# Fitting an antibody Fv to a polar site on an excisionase-family protein

A surface that mixes opposite charges with amides, a histidine and little hydrophobic area poses a difficult chemical problem: each polar group that a binder covers gives up water and needs a replacement partner. Such a site was the subject here, on an excisionase-family DNA binding domain-containing protein from Anaerosporobacter. All structures and binding outcomes were computed, with no affinity measurements behind them.

Target sequence: MDELVTIPTISKILGCNQHMVGKLMDAELIQPLKFGNCRKARRRAVDEFMINYEGFDLSDPFNVVPITQAAIEKELRKKIKEVAV

Starting Fv: VH: DVQLQESGPSLVKPSQTLSLTCSVTGDSIAYNYWSWIRKFPGNRLEYMGFVGDEEYIHYNPSLKSRISITRDTSKNQYYLDLNSVTTEDTATYYCANGSLEYWGQGTLVTVSA VL: DIVLTQSPATLSVTPGNSVSLSCRASQSVGSDLHWYQQKSHESPRLLIKYASRRLSGIPSRFSGSGSGTDFTLSINSVETEDFGMYFCQQDRSTPFTFGGGTKLEIK

Predicted starting complex, target first:
Amino acid sequence: MDELVTIPTISKILGCNQHMVGKLMDAELIQPLKFGNCRKARRRAVDEFMINYEGFDLSDPFNVVPITQAAIEKELRKKIKEVAV
Amino acid sequence: DVQLQESGPSLVKPSQTLSLTCSVTGDSIAYNYWSWIRKFPGNRLEYMGFVGDEEYIHYNPSLKSRISITRDTSKNQYYLDLNSVTTEDTATYYCANGSLEYWGQGTLVTVSA
Amino acid sequence: DIVLTQSPATLSVTPGNSVSLSCRASQSVGSDLHWYQQKSHESPRLLIKYASRRLSGIPSRFSGSGSGTDFTLSINSVETEDFGMYFCQQDRSTPFTFGGGTKLEIK
Repeated sequence: MDELVTIPTISKILGCNQHMVGKLMDAELIQPLKFGNCRKARRRAVDEFMINYEGFDLSDPFNVVPITQAAIEKELRKKIKEVAV
Repeated sequence: DVQLQESGPSLVKPSQTLSLTCSVTGDSIAYNYWSWIRKFPGNRLEYMGFVGDEEYIHYNPSLKSRISITRDTSKNQYYLDLNSVTTEDTATYYCANGSLEYWGQGTLVTVSA
Repeated sequence: DIVLTQSPATLSVTPGNSVSLSCRASQSVGSDLHWYQQKSHESPRLLIKYASRRLSGIPSRFSGSGSGTDFTLSINSVETEDFGMYFCQQDRSTPFTFGGGTKLEIK
């Protein structure tokens, strides 16, 4: 039976802090159900997120890249002078 | 929708503890984490910290041993305690949800002898 | 602490003209940069989340851009109700911090 889970519960399931869970929902990587200001997700949506994003770097939910691409971009950034202020 | 309301004294003497209550309606505080922010004279905003459950609490290091943020889910309230205040703690204090999307109206607290 | 530097401190504009407000972070915040408006005697109002995502109910003349360390809030064709303080805020890293603000005022 599918159940609704809250941000604190999702945080424990995923092993990341609640602020990150909120970002995952804001980025729609975990589809939320909103009850006023309260956001919940179906447990299946959390499970689907884990399946769909296996192998990805989720440090920035708004810039999701494969783990290998994230490593390459980090190395290139070290070699290139920082342009942004 | 969610509504937040600050309450507490408007005047506190130096060296005392500033204690504020945020009353939340329209949502259970157990399902999120909740923030305190203050605005100094001169329009400078400072994020003070947040409380979620007992394992998810953060305090701004600038306030470290002076600040405590707690909650009471049965009353749907959370609290700010700021110890050993000085006149530098005079500010408007806001409660807000974790994502800082919903804010209380703010309460001015003056620290004066 | 991540320092957010807003410029200019004050921006005088005639209604109908367009403006850009700058926020620069001392280190990368990715897209975790948000914009608030605060008018006198009001609580801050969230305009833009994640650099560019306008909240429901915010007029389309407001837009945000940038990532990393350099961010811009643009107001196309400023209206009289737009005057007030504008703050950027980052939540990439604790402690969360606000910029010093830009005051938008009538010229």

Numbering runs sequentially along each chain rather than by an antibody scheme. Binder residues are marked VH or VL, and unmarked residues belong to the target. In each round, a script applied mutations to the running best.

## Round 1

VH p.Tyr102Met with VL p.Tyr50Leu was predicted to destabilize the complex severely. VH Tyr102 had rested against Asn37, while VL Tyr50 in CDR-L2 lay against Lys23, Asp26 and Phe62 and hydrogen-bonded to Asp26. Leucine offers neither ring nor hydroxyl, a plausible cost, but the variant could not be placed reliably. The starting design was retained.

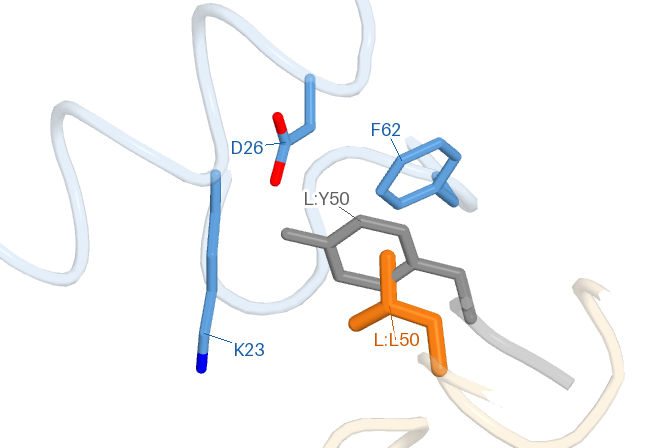
VL p.Tyr50Leu beside Lys23, Asp26 and Phe62, with the old side chain gray, the new one orange and target residues blue. Only one of the repeated predictions is pictured each time, with dashes for its possible hydrogen bonds; some don't hold up in repeat predictions, and the text doesn't count them.

## Round 2

The calculation favored VH p.Tyr31Asp with VL p.Phe96Trp, and both entered the running best. In CDR-H1, aspartate kept the tyrosine's contact with Thr6 but not with Cys38. In CDR-L3, tryptophan met His19 as phenylalanine had. Its larger ring may have covered the histidine better, although neither mutation was tested alone.

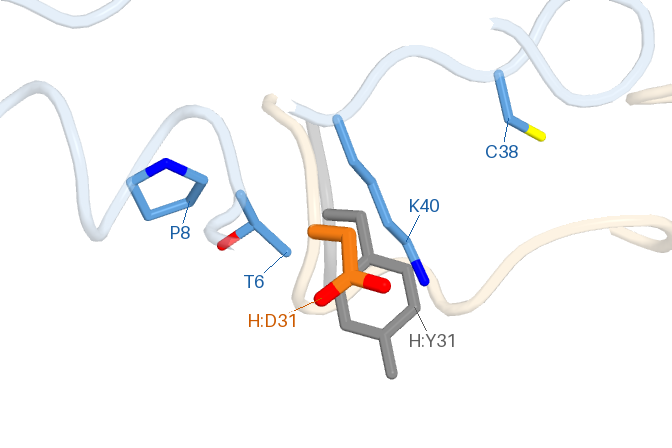
VH p.Tyr31Asp with Thr6, Pro8, Cys38 and Lys40.

## Round 3

VL p.Gly30Leu with VL p.Ser93Asp left predicted binding essentially unchanged and was not kept. Leucine gave CDR-L1 a contact with Asp60, whereas VL position 93 engaged nothing consistently in either form. VL Arg92 also came close to the similarly charged Lys23.

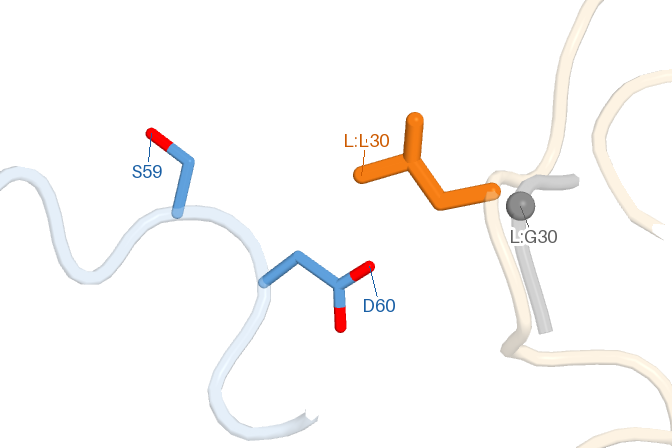
VL p.Gly30Leu with Ser59 and Asp60.

## Round 4

Together, VH p.Asp27Asn, VH p.Tyr56Ser and VL p.Asp91Tyr were far inferior by the score and were discarded. VH position 27 loosened its contact with Cys38. In CDR-H2, serine hydrogen-bonded to Gln18 but lost the tyrosine's contact with Asn17 and its bond to the His19 backbone. VL Tyr91 bonded through its backbone to His19 and Lys23 but lacked the aspartate's side-chain bond to His19. Poorer pairing of that histidine probably contributed.

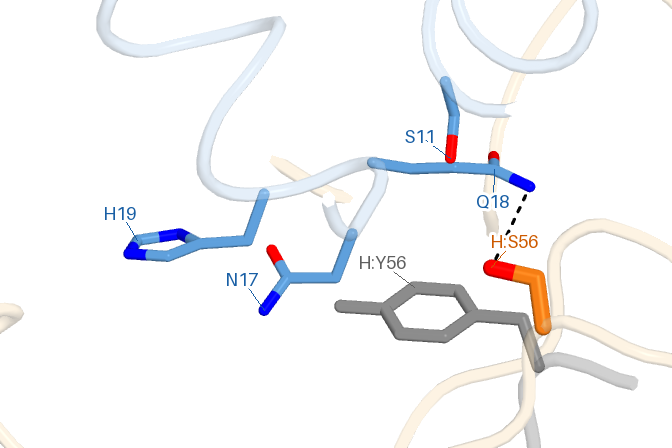
VH p.Tyr56Ser with Ser11, Asn17, Gln18 and His19.

## Round 5

VH p.Tyr102Leu with VL p.Asp32Lys was expected to reduce affinity sharply, so the running best stood. The tyrosine had contacted Asn37, and the aspartate had formed a salt bridge with Lys23. No dependable pose emerged, but repulsion between the two lysines was a reasonable inference.

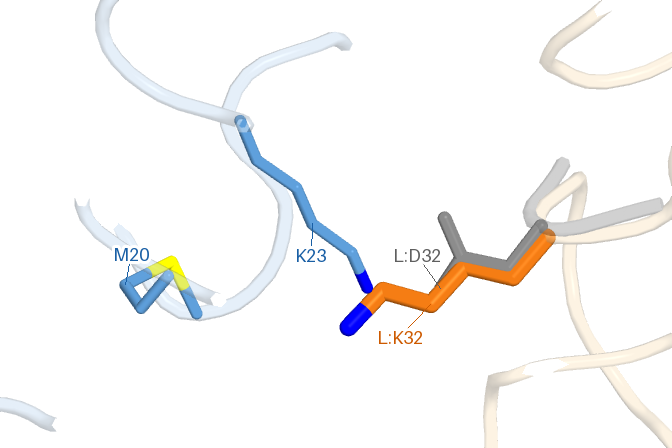
VL p.Asp32Lys laid onto the earlier pose, with Met20 and Lys23.

## Round 6

The calculation strongly disfavored VL p.Lys49His with VL p.Trp96His, and neither was kept. The salt bridge from framework residue VL Lys49 to Asp26 dwindled to a marginal contact, and VL position 96 no longer held His19. A new hydrogen bond from VH Tyr102 to Asn37 evidently did not compensate.

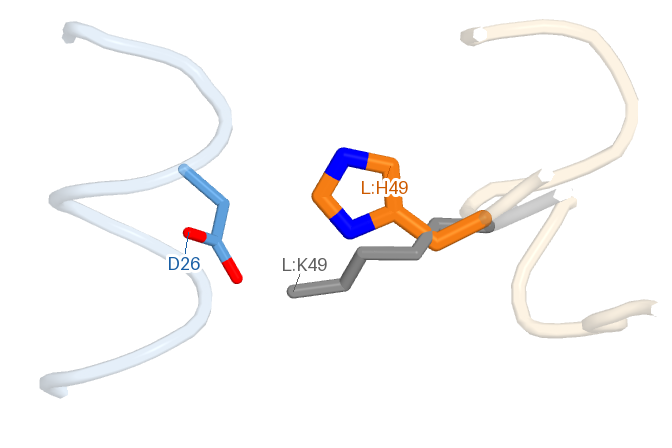
VL p.Lys49His with Asp26.

## Round 7

VL p.Asp32Ser with VL p.Ser52Asn was predicted to strengthen binding and became the running best. Serine replaced the salt bridge to Lys23 with a hydrogen bond, while VL position 52 remained without a lasting contact. Neighbouring VL Ser31 gained backbone and side-chain bonds to Asp60, and VH Tyr102 bonded to Asn37. These gains apparently outweighed the loss of CDR-H1 packing against Thr6 and Cys38 and of the VL Asp91 backbone bond to His19. Removing a negative charge may have eased the approach of CDR-L1 to Asp60.

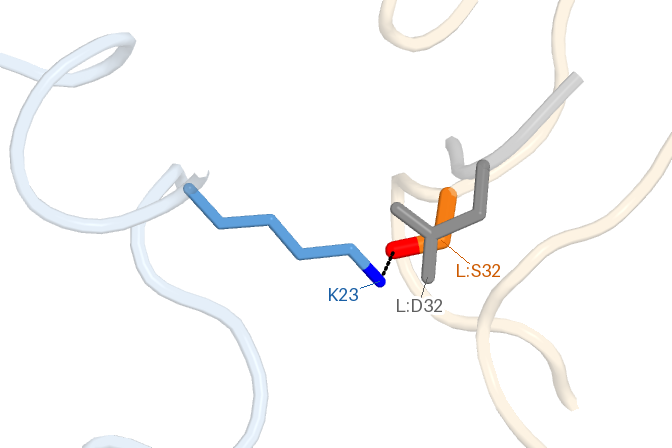
VL p.Asp32Ser with Lys23.

## Round 8

VL p.Gly30Leu with VL p.Arg92Asn was about equal by the score, leaving the running best in place. Leucine lay against Ser59 and Asp60, where glycine had only grazed Asp60. Asparagine gave up the arginine's packing against Ser59, and VH Asp27 gained a bond to the Cys38 backbone. The gains and loss may have cancelled.

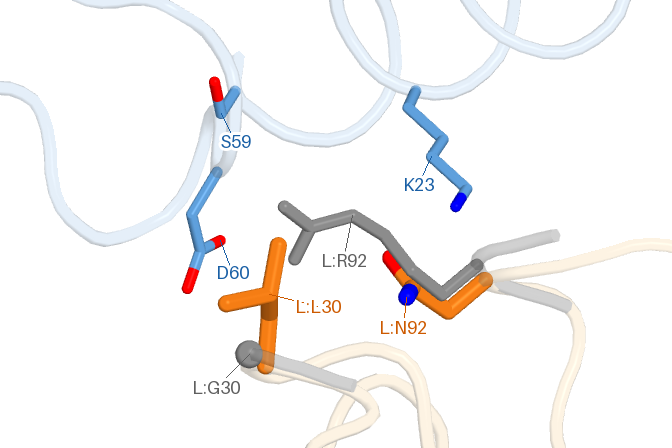
VL p.Gly30Leu and VL p.Arg92Asn with Lys23, Ser59 and Asp60.

## Round 9

VH p.Tyr56Thr, VH p.Gly98Lys and VL p.Arg53Lys were predicted to weaken binding greatly and were dropped. The Fv adopted another pose, in which VH position 56 left Asn17, Gln18 and His19 for Lys23 and Phe62. VH Lys98 also met Phe62, which VL position 53 released. A lysine may not have fitted where glycine had skirted His19, though its effect was not isolated.

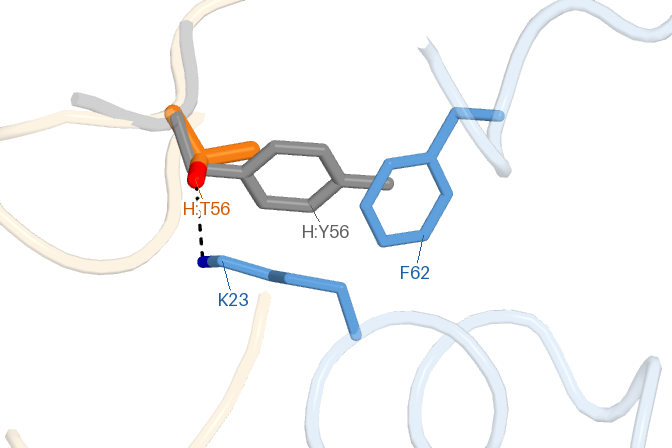
VH p.Tyr56Thr with Lys23 and Phe62, the old binder laid onto the new pose.

## Round 10

A large predicted destabilization followed VH p.Glu55Asp, VL p.Ser32Lys and VL p.Tyr50Arg, and none was retained. The pose again changed. VL Lys32 met Ala27 and Leu29 instead of Lys23, while VL Arg50 traded the tyrosine's contacts for a salt bridge with Glu28 and a hydrogen bond to Gln31. VH position 55 lost a faint contact with Lys12. Two added positive charges near Lys23 plausibly displaced the Fv.

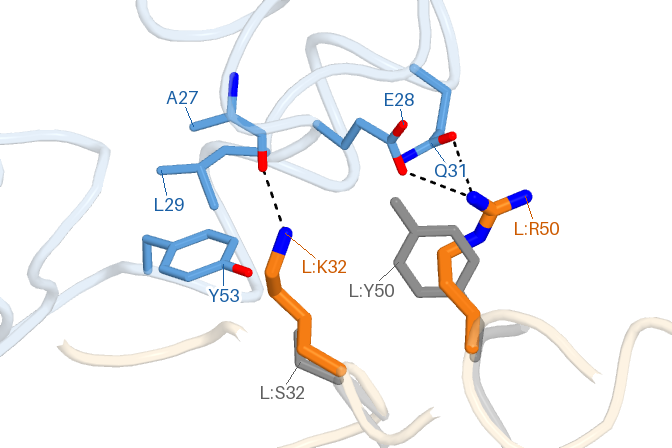
VL p.Tyr50Arg and VL p.Ser32Lys with Ala27, Glu28, Leu29 and Gln31, the old binder laid onto the new pose.

## Round 11

VH p.Ser99Thr, VL p.Gly30Phe and VL p.Arg92Asn were expected to enhance affinity and were carried forward. Phenylalanine covered Ser59 and Asp60, asparagine only brushed Lys23 and Ser59, and threonine brought its CDR-H3 position just within reach of His19. VH Asp27 gained packing against Asn37 and VL Ser31 against Phe62, while VH Tyr33 lost Gln18 and VH Tyr102 its bond to Asn37. Since round 8 included the same asparagine without net benefit, the difference pointed to the aromatic ring, the threonine or both.

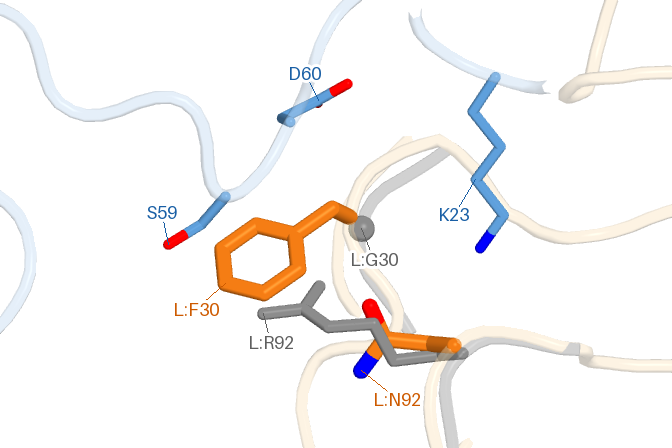
VL p.Arg92Asn and VL p.Gly30Phe with Lys23, Ser59 and Asp60.

## Round 12

VL p.Ser31Met with VL p.Lys49Arg was inferior by the score and was set aside. Arginine preserved the salt bridge to Asp26. Methionine still touched Phe62 but lost both of the serine's hydrogen bonds to Asp60, making it the likelier liability.

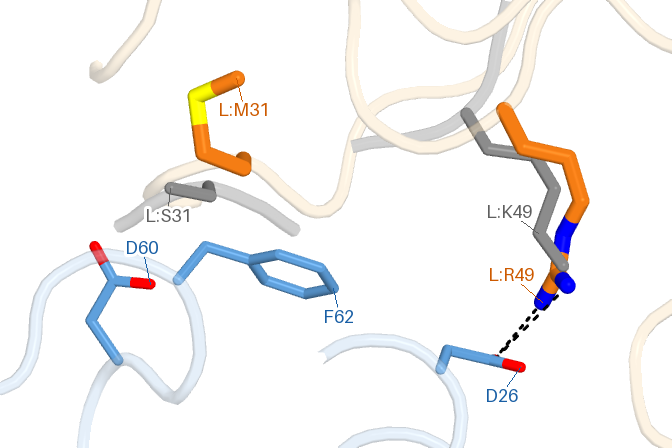
VL p.Ser31Met and VL p.Lys49Arg with Asp26, Asp60 and Phe62.

## Round 13

VL p.Asp91Leu with VL p.Trp96Thr was heavily disfavored by the calculation, and the running best was unchanged. Both original CDR-L3 residues had lain against His19, with the aspartate also hydrogen-bonding to it and forming a salt bridge with Lys23. The variant yielded no trustworthy pose, perhaps because it removed a carboxylate and a broad ring together.

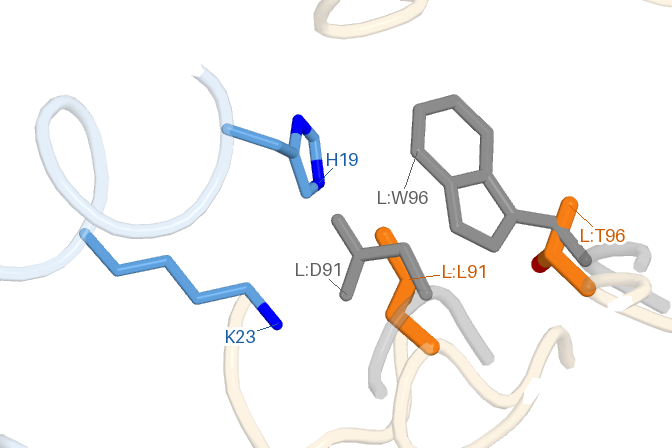
VL p.Asp91Leu and VL p.Trp96Thr laid onto the earlier pose, with His19 and Lys23.

## Round 14

Binding was predicted to weaken with VH p.Tyr56Trp, VL p.Phe30Asn and VL p.Ser32Asp, which were not adopted. Tryptophan spread over Asn17, Gln18 and His19 but lost the tyrosine's bond to the His19 backbone. Asparagine kept Asp60 but not Ser59. Aspartate restored its salt bridge with Lys23, yet VL Ser31 lost both bonds to Asp60, mirroring round 7 and again suggesting a conflict between the two acids.

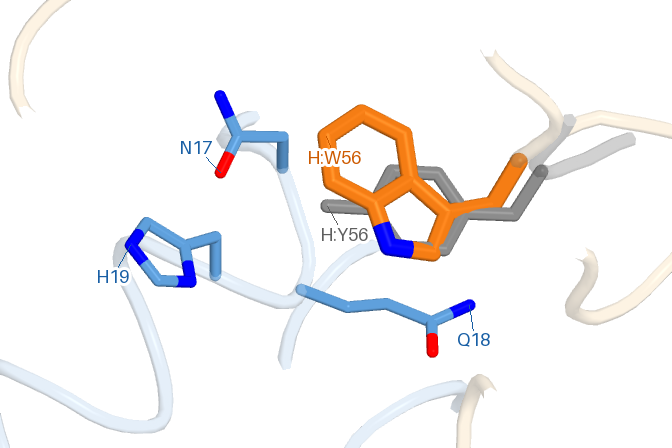
VH p.Tyr56Trp with Asn17, Gln18 and His19.

## Round 15

VL p.Tyr50Trp with VL p.Asp91Leu was expected to reduce affinity substantially and was rejected. The mutations removed the hydroxyl serving Asp26 and the carboxylate serving His19 and Lys23. Hydrophobic bulk presumably could not replace these groups, although the model was too uncertain to assign new contacts.

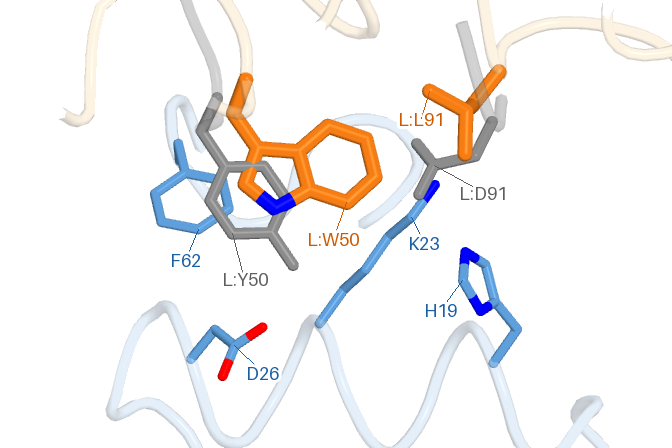
VL p.Tyr50Trp and VL p.Asp91Leu laid onto the earlier pose, with His19, Lys23, Asp26 and Phe62.

## Round 16

By the score, VH p.Asp53Asn with VH p.Tyr56His was far inferior to the running best, which was retained. The aspartate had only grazed Gln18, whereas the tyrosine lay against it and bonded to the His19 backbone. Histidine may have been too short to make that bond, but no reliable structure was available to check this.

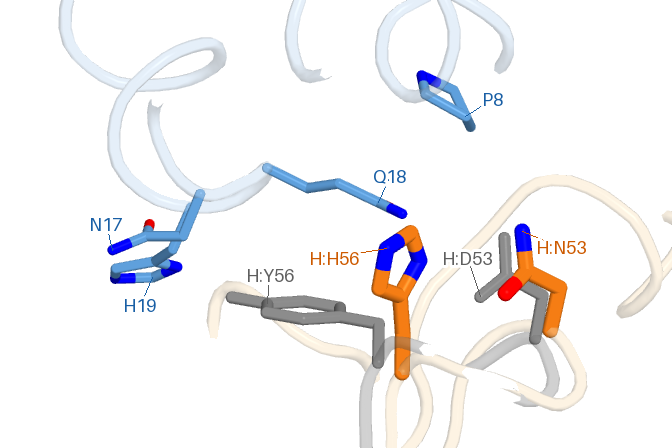
VH p.Tyr56His and VH p.Asp53Asn laid onto the earlier pose, with Pro8, Asn17, Gln18 and His19.

## Round 17

VL p.Arg53Leu with VL p.Asp91Ser was predicted to destabilize the complex markedly and was not kept. Arginine had rested on Phe62, and serine, though polar, could not reproduce the aspartate's salt bridge with Lys23. With the pose unresolved, either mutation could have been responsible.

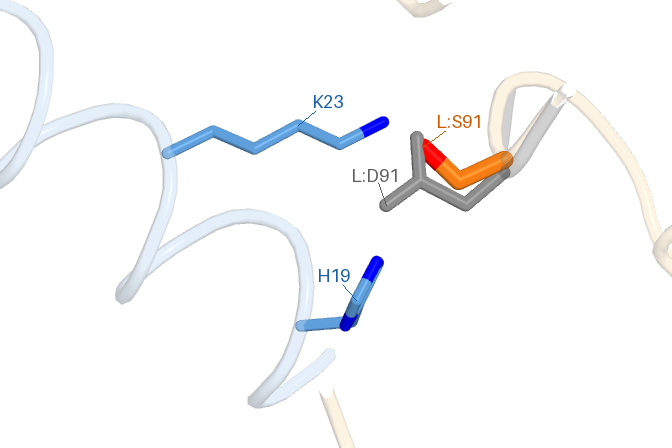
VL p.Asp91Ser laid onto the earlier pose, with His19 and Lys23.

## The final design and the preferences of the site

The overall best design came from round 11. It was far superior to the start by the score, and its interface was modelled with confidence. It carried p.Tyr31Asp and p.Ser99Thr in VH, and p.Gly30Phe, p.Asp32Ser, p.Ser52Asn, p.Arg92Asn and p.Phe96Trp in VL.

Final Fv: VH: DVQLQESGPSLVKPSQTLSLTCSVTGDSIADNYWSWIRKFPGNRLEYMGFVGDEEYIHYNPSLKSRISITRDTSKNQYYLDLNSVTTEDTATYYCANGTLEYWGQGTLVTVSA VL: DIVLTQSPATLSVTPGNSVSLSCRASQSVFSSLHWYQQKSHESPRLLIKYANRRLSGIPSRFSGSGSGTDFTLSINSVETEDFGMYFCQQDNSTPWTFGGGTKLEIK

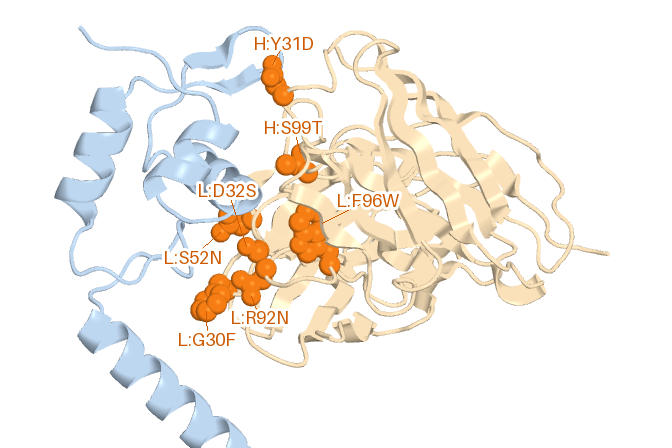
The final complex, with the target pale blue, the binder pale orange and side chains that differ from the start as orange spheres.

Because mutations always came in groups, preferences at single positions remained inferences. The predictions favored surrounding His19 with rings and hydrogen-bond partners: VH Tyr33, VH Tyr56, VL Trp96 and VL Asp91, whose carboxylate also paired with Lys23. Around Asp26 and Phe62, they favored a positive charge at VL position 49, tyrosine at VL position 50 and retention of VL Arg53. Along the loop bearing Ser59 and Asp60, they favored an aromatic residue at VL position 30 followed by two small, neutral hydrogen-bonding residues, VL Ser31 for Asp60 and VL Ser32 for Lys23.

The predictions disfavored every variant that placed lysine at VL position 32, shrank VL Trp96, or replaced VH Tyr56, VL Tyr50 or VL Asp91. Overall, they favored keeping these polar anchors while extending contact toward Asp60.